Substitutions in a minibinder against a Microbacterium carboxymuconolactone decarboxylase family protein

The starting design was a 65-residue, three-helix minibinder that lay against its target, a carboxymuconolactone decarboxylase family protein from Microbacterium, mainly through its third helix. All structures and binding effects described here were computed, and none was measured.

Target sequence: MRPVVDKVMPEAWKAVVAFSSVIREGAAQQGVSAQESELIKVRASQLNACTFCLDLHSREARQAGIPQQKLDVLPAWRESGIFSERERAVLAIAEATTQLPLSAGSADDLSGALAVLGEPTFVAAEWVAIAINAFNRISILSEHPVRPRDADGKLVR

Starting design: GKSISEIVREYLSNIFSSPELKKVAMKYFEENGLDPDKVADEFEDIEEAEEFMEDLDEFIYSYFQ

Modelled complex:
């Protein structure tokens, strides 16, 4: 099994959790809703294939009120008509932040998202996407497990 | 080797050295009816202590993502 990234260098982990706290508070203050944050986190986690992060954020997305139908079709969000203009903007940010280097198409997507969200909200969404990408890497490289849960999200013993 | 209590105490000491991690750990203790001053001394076997540490680790990982 690979070493657990956060345990071998605990000072780096402490810095990352402080970073997360600043972004979570700042994003809320700059108008990124809980639902919008979870859409970013689920989508980035799909793109990076982070199983721990998908289990967590799919559950948190539902708890934030995102309908299951949206989560089911999220991998095809570009072709789906059920996402609002703002939701499409934050999803575009999640794509562009996660799939580097930036393509001309992704650069156009970012310009569109900026126009929809405005500068403070757009930058806050970018920070949410940056943060989840860091946590995706920590969880993947550390092999954080998905443990069985019941229908209520409680661990099965 | 180290006793079960020493293993858990060292684990908690690392968490408590960070105000942000300590705050989340204290939330976990409250939600689970655990006394942070006594919990390290309450395990009868290492498997029980390891389960506790795994559960708290997951709570922390989940909280900050």
């Amino acid at each position: 099994m690979r070493p657990v990234v956060d345990k071998v260098m605990p000072e780096a982990w402490k810095a990352v959790v402080a970073f997360s706290s600043v972004i979570r508070e700042g994003a809320a203050q700059q108008g990124v809703s809980a639902q919008e944050s979870e859409l970013i986190k689920v989508r980035a986690s799909q793109l990076n294939a982070c199983t721990f992060c998908l289990d967590l954020h799919s559950r948190e997305a539902r708890q934030a009120g995102i309908p299951q139908q949206k989560l089911d079709v999220l991998p095809a969000w570009r072709e789906s008509g059920i996402f609002s203009e703002r939701e499409r903007a934050v999803l575009a940010i999640a794509e562009a932040t996660t799939q580097l280097p930036l393509s001309a198409g992704s650069a156009d997507d970012l310009s569109g998202a900026l126009a929809v969200l405005g500068e403070p909200t757009f930058v806050a969404a970018e920070w949410v996407a940056i943060a989840i990408n860091a946590f995706n890497r920590i969880s993947i490289l550390s092999e954080h497990p998905v443990r069985p849960r019941d229908a209520d999200g409680k661990l099965v013993r | 080797g180290k006793s079960i209590s020493e293993i858990v105490r060292e684990y908690l000491s690392n968490i408590f050295s960070s105000p942000e991690l300590k705050k989340v750990a204290m939330k976990y203790f409250e939600e689970n009816g655990l006394d942070p001053d006594k919990v390290a001394d309450e395990f009868e076997d290492i498997e029980e202590a390891e389960e506790f540490m795994e559960d708290l680790d997951e709570f922390i990982y989940s909280y900050f993502q």

Along the third helix, binder residues E51, E54, D55, D57 and E58 formed salt bridges with target K7, R147, R149 and R157. Beyond them, binder Y61, S62, F64 and Q65 met a largely hydrophobic surface that included target W13, V17, F52, L56 and F135. Binder S17, S18, E20 and L21 rested against the target helix running from W13 to S21. Each mutant was built on and compared with the best design so far, called the working design.

Mutant 1 combined N14->Q, D57->A, E58->D and F64->L. Binder N14 had grazed target P10 and K14, D57 had paired with target K7, E58 with target R147 and R149, and F64 had rested on target V17. The result was a large predicted loss. L64 still reached target V17, but the bridge to target K7 disappeared, and neither D58 nor E54 paired with target R147. Weaker charge pairing probably contributed, although no substitution was isolated.

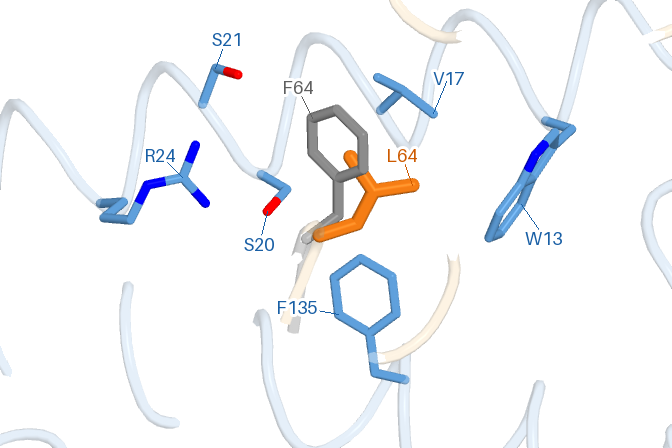
F64->L near target W13, V17, S20 and F135, with the old side chain gray, the new one orange and target residues blue. These views use one predicted model apiece and draw its polar contacts as dashes; the text goes by what most predictions agree on, which may be fewer bonds.

Mutant 2 carried only F64->N, replacing the ring beside target V17. A predicted loss followed. Asparagine kept that contact and the backbone hydrogen bond to target S20, while binder E20 left target V17 and Q65 lost its hydrogen bond to target S139. A small amide probably covered this surface less well than a ring.

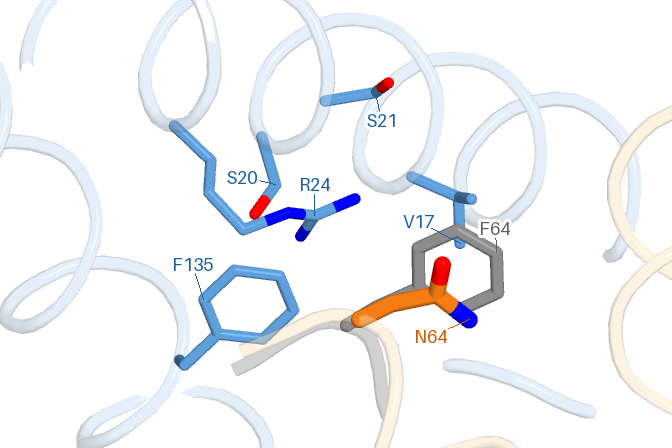
F64->N beside target V17, S20, S21, R24 and F135.

In mutant 3, D55->Q neutralized an acid that had bridged target R147 and R157. This gave a predicted loss. Glutamine lay against target L155 instead, and although binder E51 picked up target R147, that apparently could not replace a carboxylate serving both arginines.

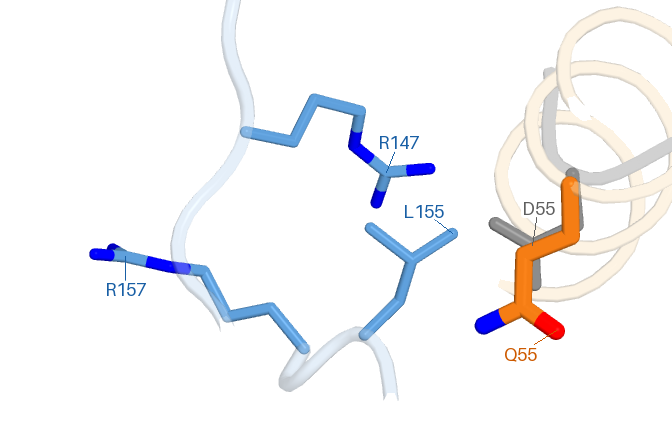
D55->Q with target R147, L155 and R157.

Mutant 4 introduced L21->M, D57->N and Q65->R. Binder L21 had touched target W13 and V17, D57 had paired with target K7, and Q65 had contacted target K41, L56, F135 and S139. Together they produced a predicted loss. M21 added target K14 and R65 gained hydrogen bonds to target H57 and H144, but the K7 bridge vanished and binder Y61 no longer lay against target F52 and H144. The missing bridge or a charge among hydrophobic residues may have outweighed the additions.

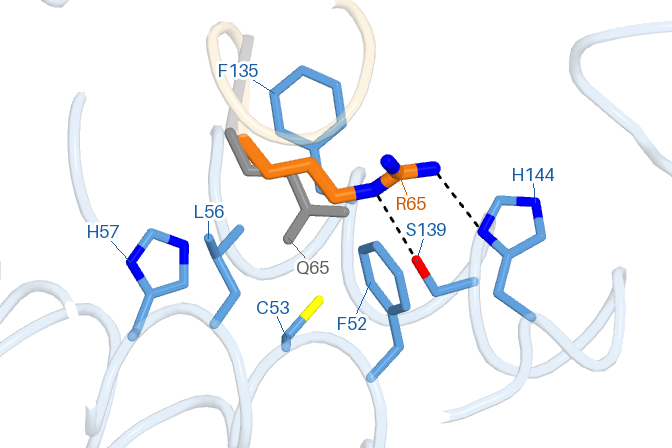
Q65->R among target F52, H57, F135, S139 and H144.

Mutant 5 comprised L21->I, E54->Y, Y63->H and F64->D. Binder L21 and F64 had shared target V17, E54 had bridged to target R147, and Y63 had brushed target R24. The predicted loss was large. I21 stayed on target V17, Y54 leaned on target P145 and R147, and H63 made a backbone hydrogen bond with target R24. Binder E20 and Q65 lost the same contacts as with F64->N, suggesting that a small polar residue at position 64 was part of the cost.

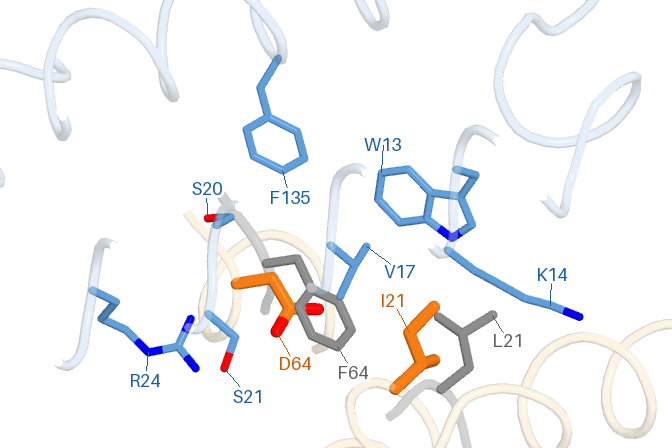
F64->D and L21->I near target W13, K14, V17, S20 and R24.

Mutant 6 made the single substitution Q65->F, where glutamine had touched target L56 and F135 and hydrogen-bonded to S139. It brought a predicted gain and became the working design. The ring nestled among target W13, F52, C53, F135 and H144, keeping the backbone hydrogen bond to target K41. This aromatic pocket seemed to reward nonpolar bulk more than a side-chain hydrogen bond.

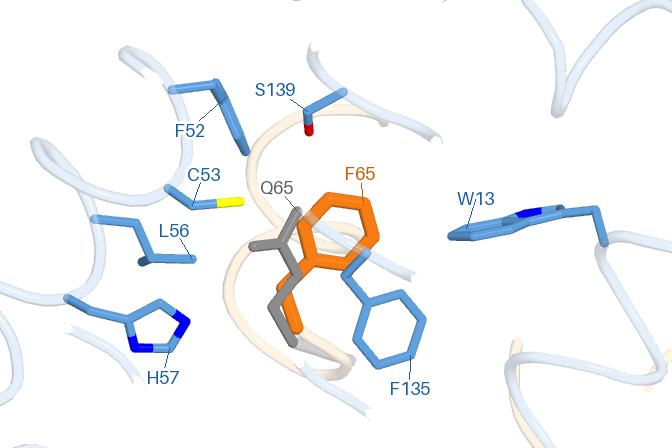
Q65->F among target W13, F52, C53, L56, F135 and S139.

In mutant 7, Y61->F removed the hydroxyl from a tyrosine that had hydrogen-bonded to target D6 and H144. The outcome was a predicted loss. The ring still touched target D6, W13, F52 and H144, so the hydrogen bonds were apparently given up for little in return. Binder E54 also lost its bridge to target R147.

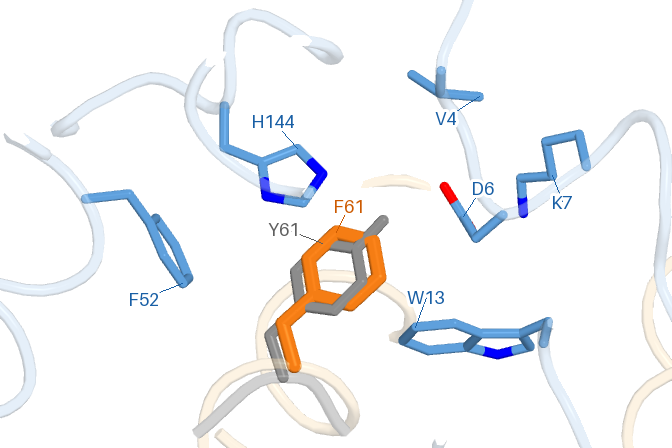
Y61->F beside target D6, W13, F52 and H144.

Mutant 8 combined N14->Y, Y61->F, S62->E and F65->A. Binder N14 had only skimmed target P10 and K14, as S62 had target L56, while Y61 had bonded to target D6 and H144 and F65 had filled the aromatic pocket. A predicted gain made this the working design, with all four substitutions carried forward. Y14 lay on target P10 and K14, and E62 formed salt bridges with target R59 and R149. F61 now reached target F135, I138 and S139. The small A65 probably left room for that ring to enter the pocket, which could explain why Y61->F fared differently alongside F65, but the credit could not be assigned to any one substitution.

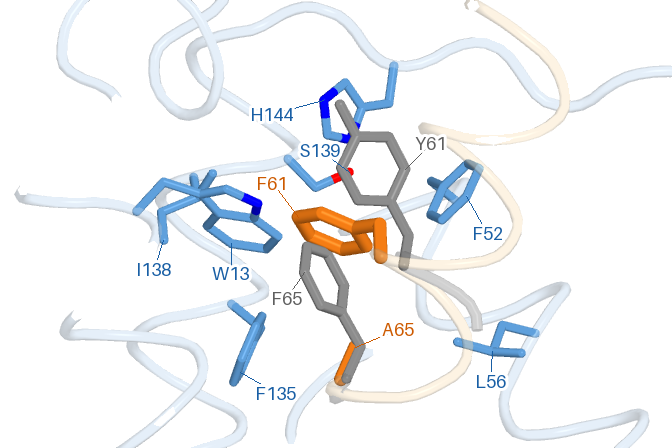
Y61->F and F65->A among target W13, F52, F135, I138 and S139.

Mutant 9 carried E58->Q, at a glutamate that had touched target F52 and paired with R147 and R149. Predicted binding was essentially unchanged, and E58 was kept. Glutamine stayed on target F52 and hydrogen-bonded to R147, suggesting that reach mattered more than charge here.

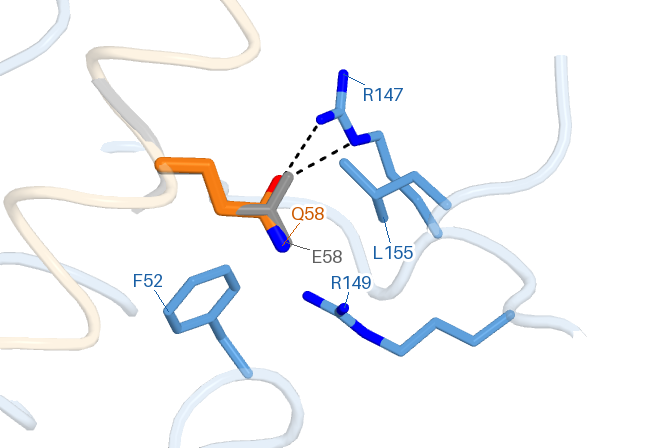
E58->Q with target F52, R147, R149 and L155.

In mutant 10, E51->Y replaced a salt-bridge partner of target R157. There was no clear predicted gain or loss, so the working design stood. Tyrosine lay along target R157 and hydrogen-bonded to R147, perhaps offsetting the bridges to R157 lost from binder positions 51 and 55.

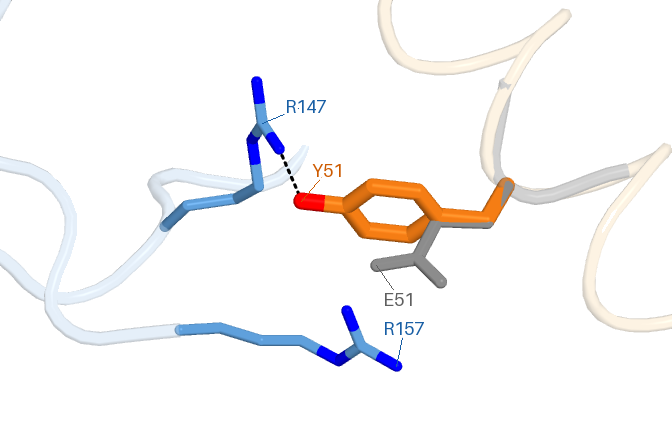
E51->Y beside target R147 and R157.

Mutant 11 joined E20->D, E62->D and A65->I. Binder E20 had touched target V17 and A18, E62 had bridged target R59 and R149, and A65 had sat against target F135. The set gave a predicted loss. D20 hydrogen-bonded to target S21, but D62 made neither bridge, and I65 entered the pocket as binder F61 lost target F135 and I138. Aspartate was probably too short at position 62, and isoleucine may have competed with F61.

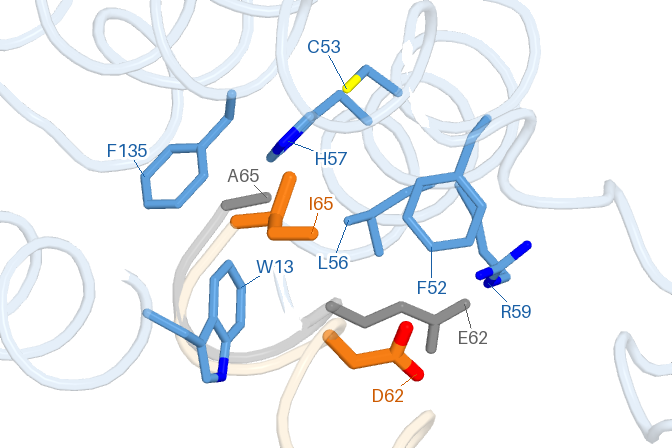
A65->I and E62->D near target W13, F52, L56, R59 and F135.

Mutant 12 contained Y14->I, D55->E and E58->D. Binder Y14 had covered target P10 and K14, D55 had paired with target R147 and R157, and E58 with target R147 and R149. A predicted loss resulted. I14 made only glancing contact, E55 lost target R147, and D58 lost target R149. Since the charges were conserved, the rearranged bridges suggested that side-chain length mattered.

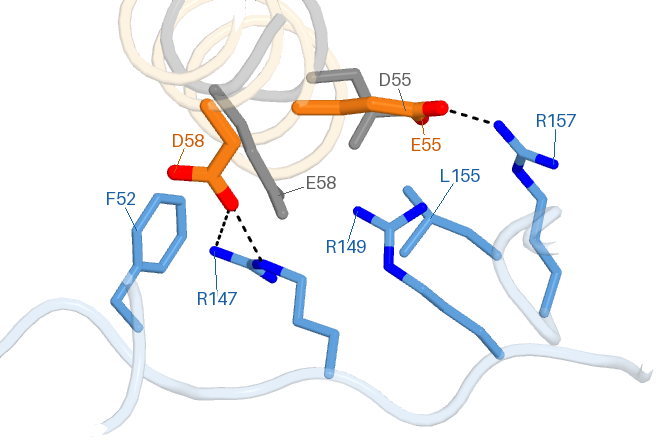
E58->D and D55->E with target F52, R147, R149, L155 and R157.

Mutant 13, Y14->D, exchanged the ring on target P10 and K14 for an acid. The prediction hardly moved, and Y14 stayed. Aspartate formed a salt bridge with target K14, which apparently made up for the lost packing.

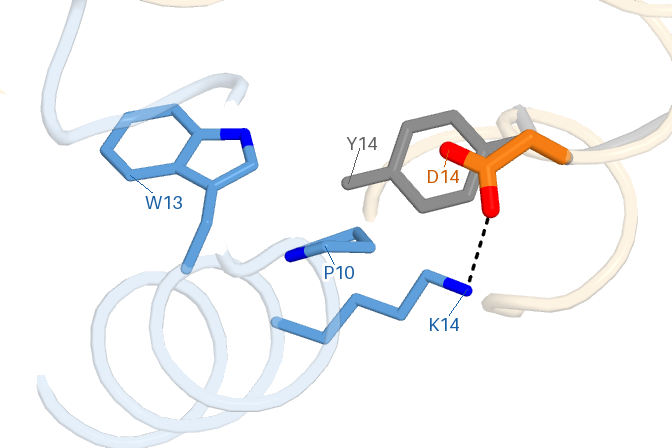
Y14->D beside target P10, W13 and K14.

Mutant 14 brought together L21->Q, E51->M, D55->F and A65->E. Binder L21 had touched target W13, K14 and V17, both acids had paired with target R157, D55 also with target R147, and A65 had met target F135. This led to a large predicted loss. Q21 hydrogen-bonded to target W13, M51 and F55 made no salt bridges, and E65 sat among target F52, C53, L56, I132 and F135. Burying a carboxylate and removing the bridges were both plausible costs.

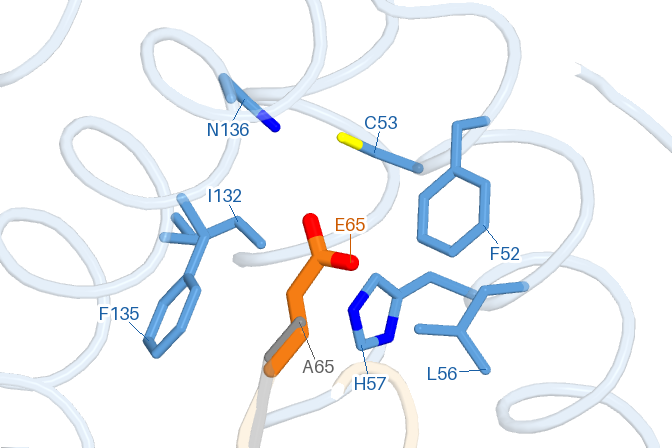
A65->E among target F52, C53, L56, I132 and F135.

Mutant 15 consisted of D57->E, F61->D and E62->L. Binder D57 had paired with target K7, F61 had occupied the aromatic pocket, and E62 had bridged target R59 and R149. A large predicted loss ensued. E57 and D61 both lay near the like charge of target D6, D61 kept only target F52 from the pocket, and L62 touched target F52 and L56 without the bridges. Repulsion, an emptied pocket and lost charge pairs probably all contributed.

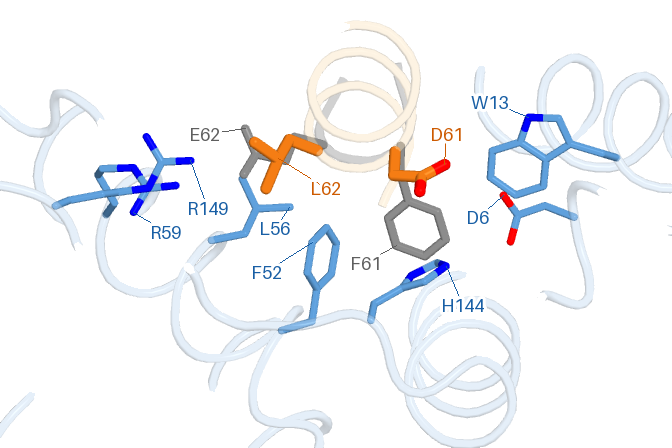
F61->D and E62->L near target D6, W13, F52, R59 and R149.

Mutant 16 combined L21->M, E58->Q and F64->Y. Binder L21 had contacted target W13, K14 and V17, E58 had paired with target R147 and R149, and F64 had lain on target V17, S20 and F135. The combination yielded a predicted gain and became the working design. M21 kept target K14 and V17, Q58 hydrogen-bonded to target R147, and Y64 traded target F135 for S21 and R24. Tyrosine may have suited this more polar edge. E58->Q alone had been neutral, but the effects of M21 and Y64 could not be separated.

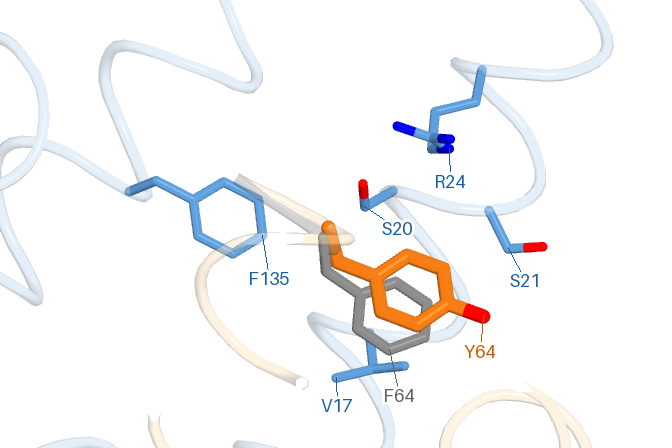
F64->Y with target V17, S20, S21, R24 and F135.

In mutant 17, Y63->F altered a residue that had leaned on target R24 and made a backbone hydrogen bond with it. Predicted binding stayed about level, and Y63 was retained. Phenylalanine preserved both contacts, so the hydroxyl appeared dispensable.

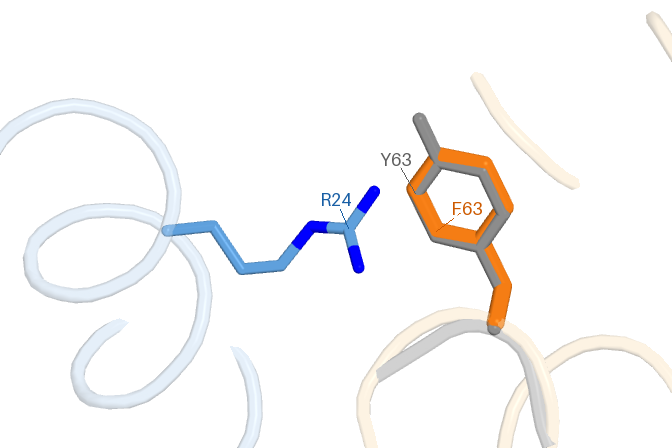
Y63->F beside target R24.

Mutant 18 applied E51->Y to the newer working design, in which the glutamate still paired with target R157. The predicted effect was neutral, and the substitution was not adopted. Tyrosine hydrogen-bonded to target R147 and binder E48 picked up target R157, possibly balancing the bridges lost from binder D55 to target R157 and from E62 to target R59.

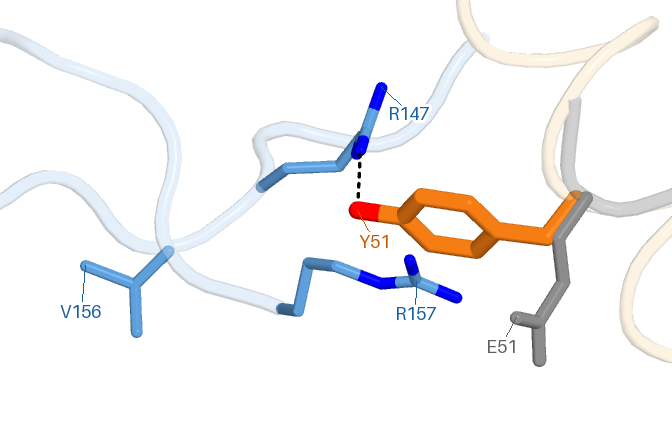
E51->Y with target R147, V156 and R157.

Mutant 19 carried S17->T, at a serine hydrogen-bonded to target K14. It made no appreciable difference to the prediction, and S17 remained. Threonine formed the same bond, and its extra methyl group apparently added little.

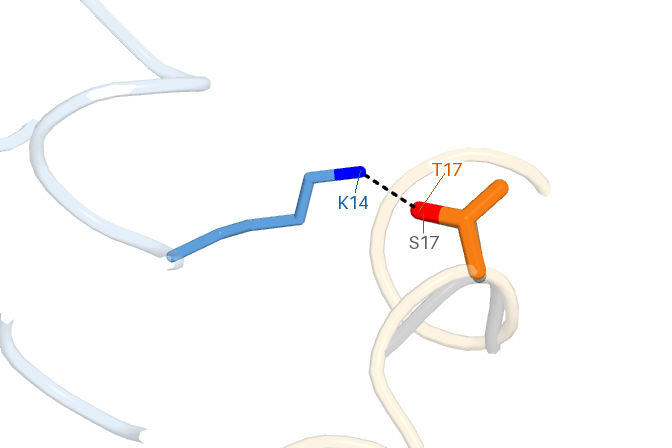
S17->T beside target K14.

The best design overall was mutant 16, which showed a large predicted gain over the start and a confidently modelled interface. It differed from the starting design by N14->Y, L21->M, E58->Q, Y61->F, S62->E, F64->Y and Q65->A.

Final design: GKSISEIVREYLSYIFSSPEMKKVAMKYFEENGLDPDKVADEFEDIEEAEEFMEDLDQFIFEYYA

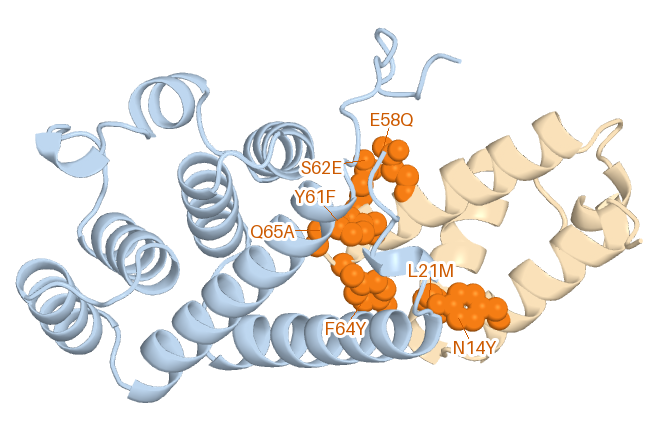
The whole final complex, with the target pale blue, the binder pale orange and side chains that differ from the start as orange spheres.

The predictions favored an aromatic ring in the pocket around target W13, F52, F135 and H144. Binder F65 could supply it, as could F61 when paired with a small A65, and the two positions seemed to share one space. Binder position 64 favored another aromatic side chain, over target V17 and S20, with tyrosine in the best design. A nonpolar residue at binder position 21 covered the same target helix.

Around this core, the predictions favored acids of suitable length: aspartate at binder position 55 for target R147 and R157 and, on evidence from combined substitutions only, glutamate at 62 for target R59 and R149 and aspartate at 57 for target K7. Binder position 58 accepted glutamate or glutamine, and positions 14, 17, 51 and 63 tolerated replacements that kept a contact. The features to avoid, mostly seen in combination, were a small polar residue at binder position 64, a charge at 61 or 65, a bulky residue at 65 alongside F61, aspartate at 58 or 62, and loss of the acid at 55.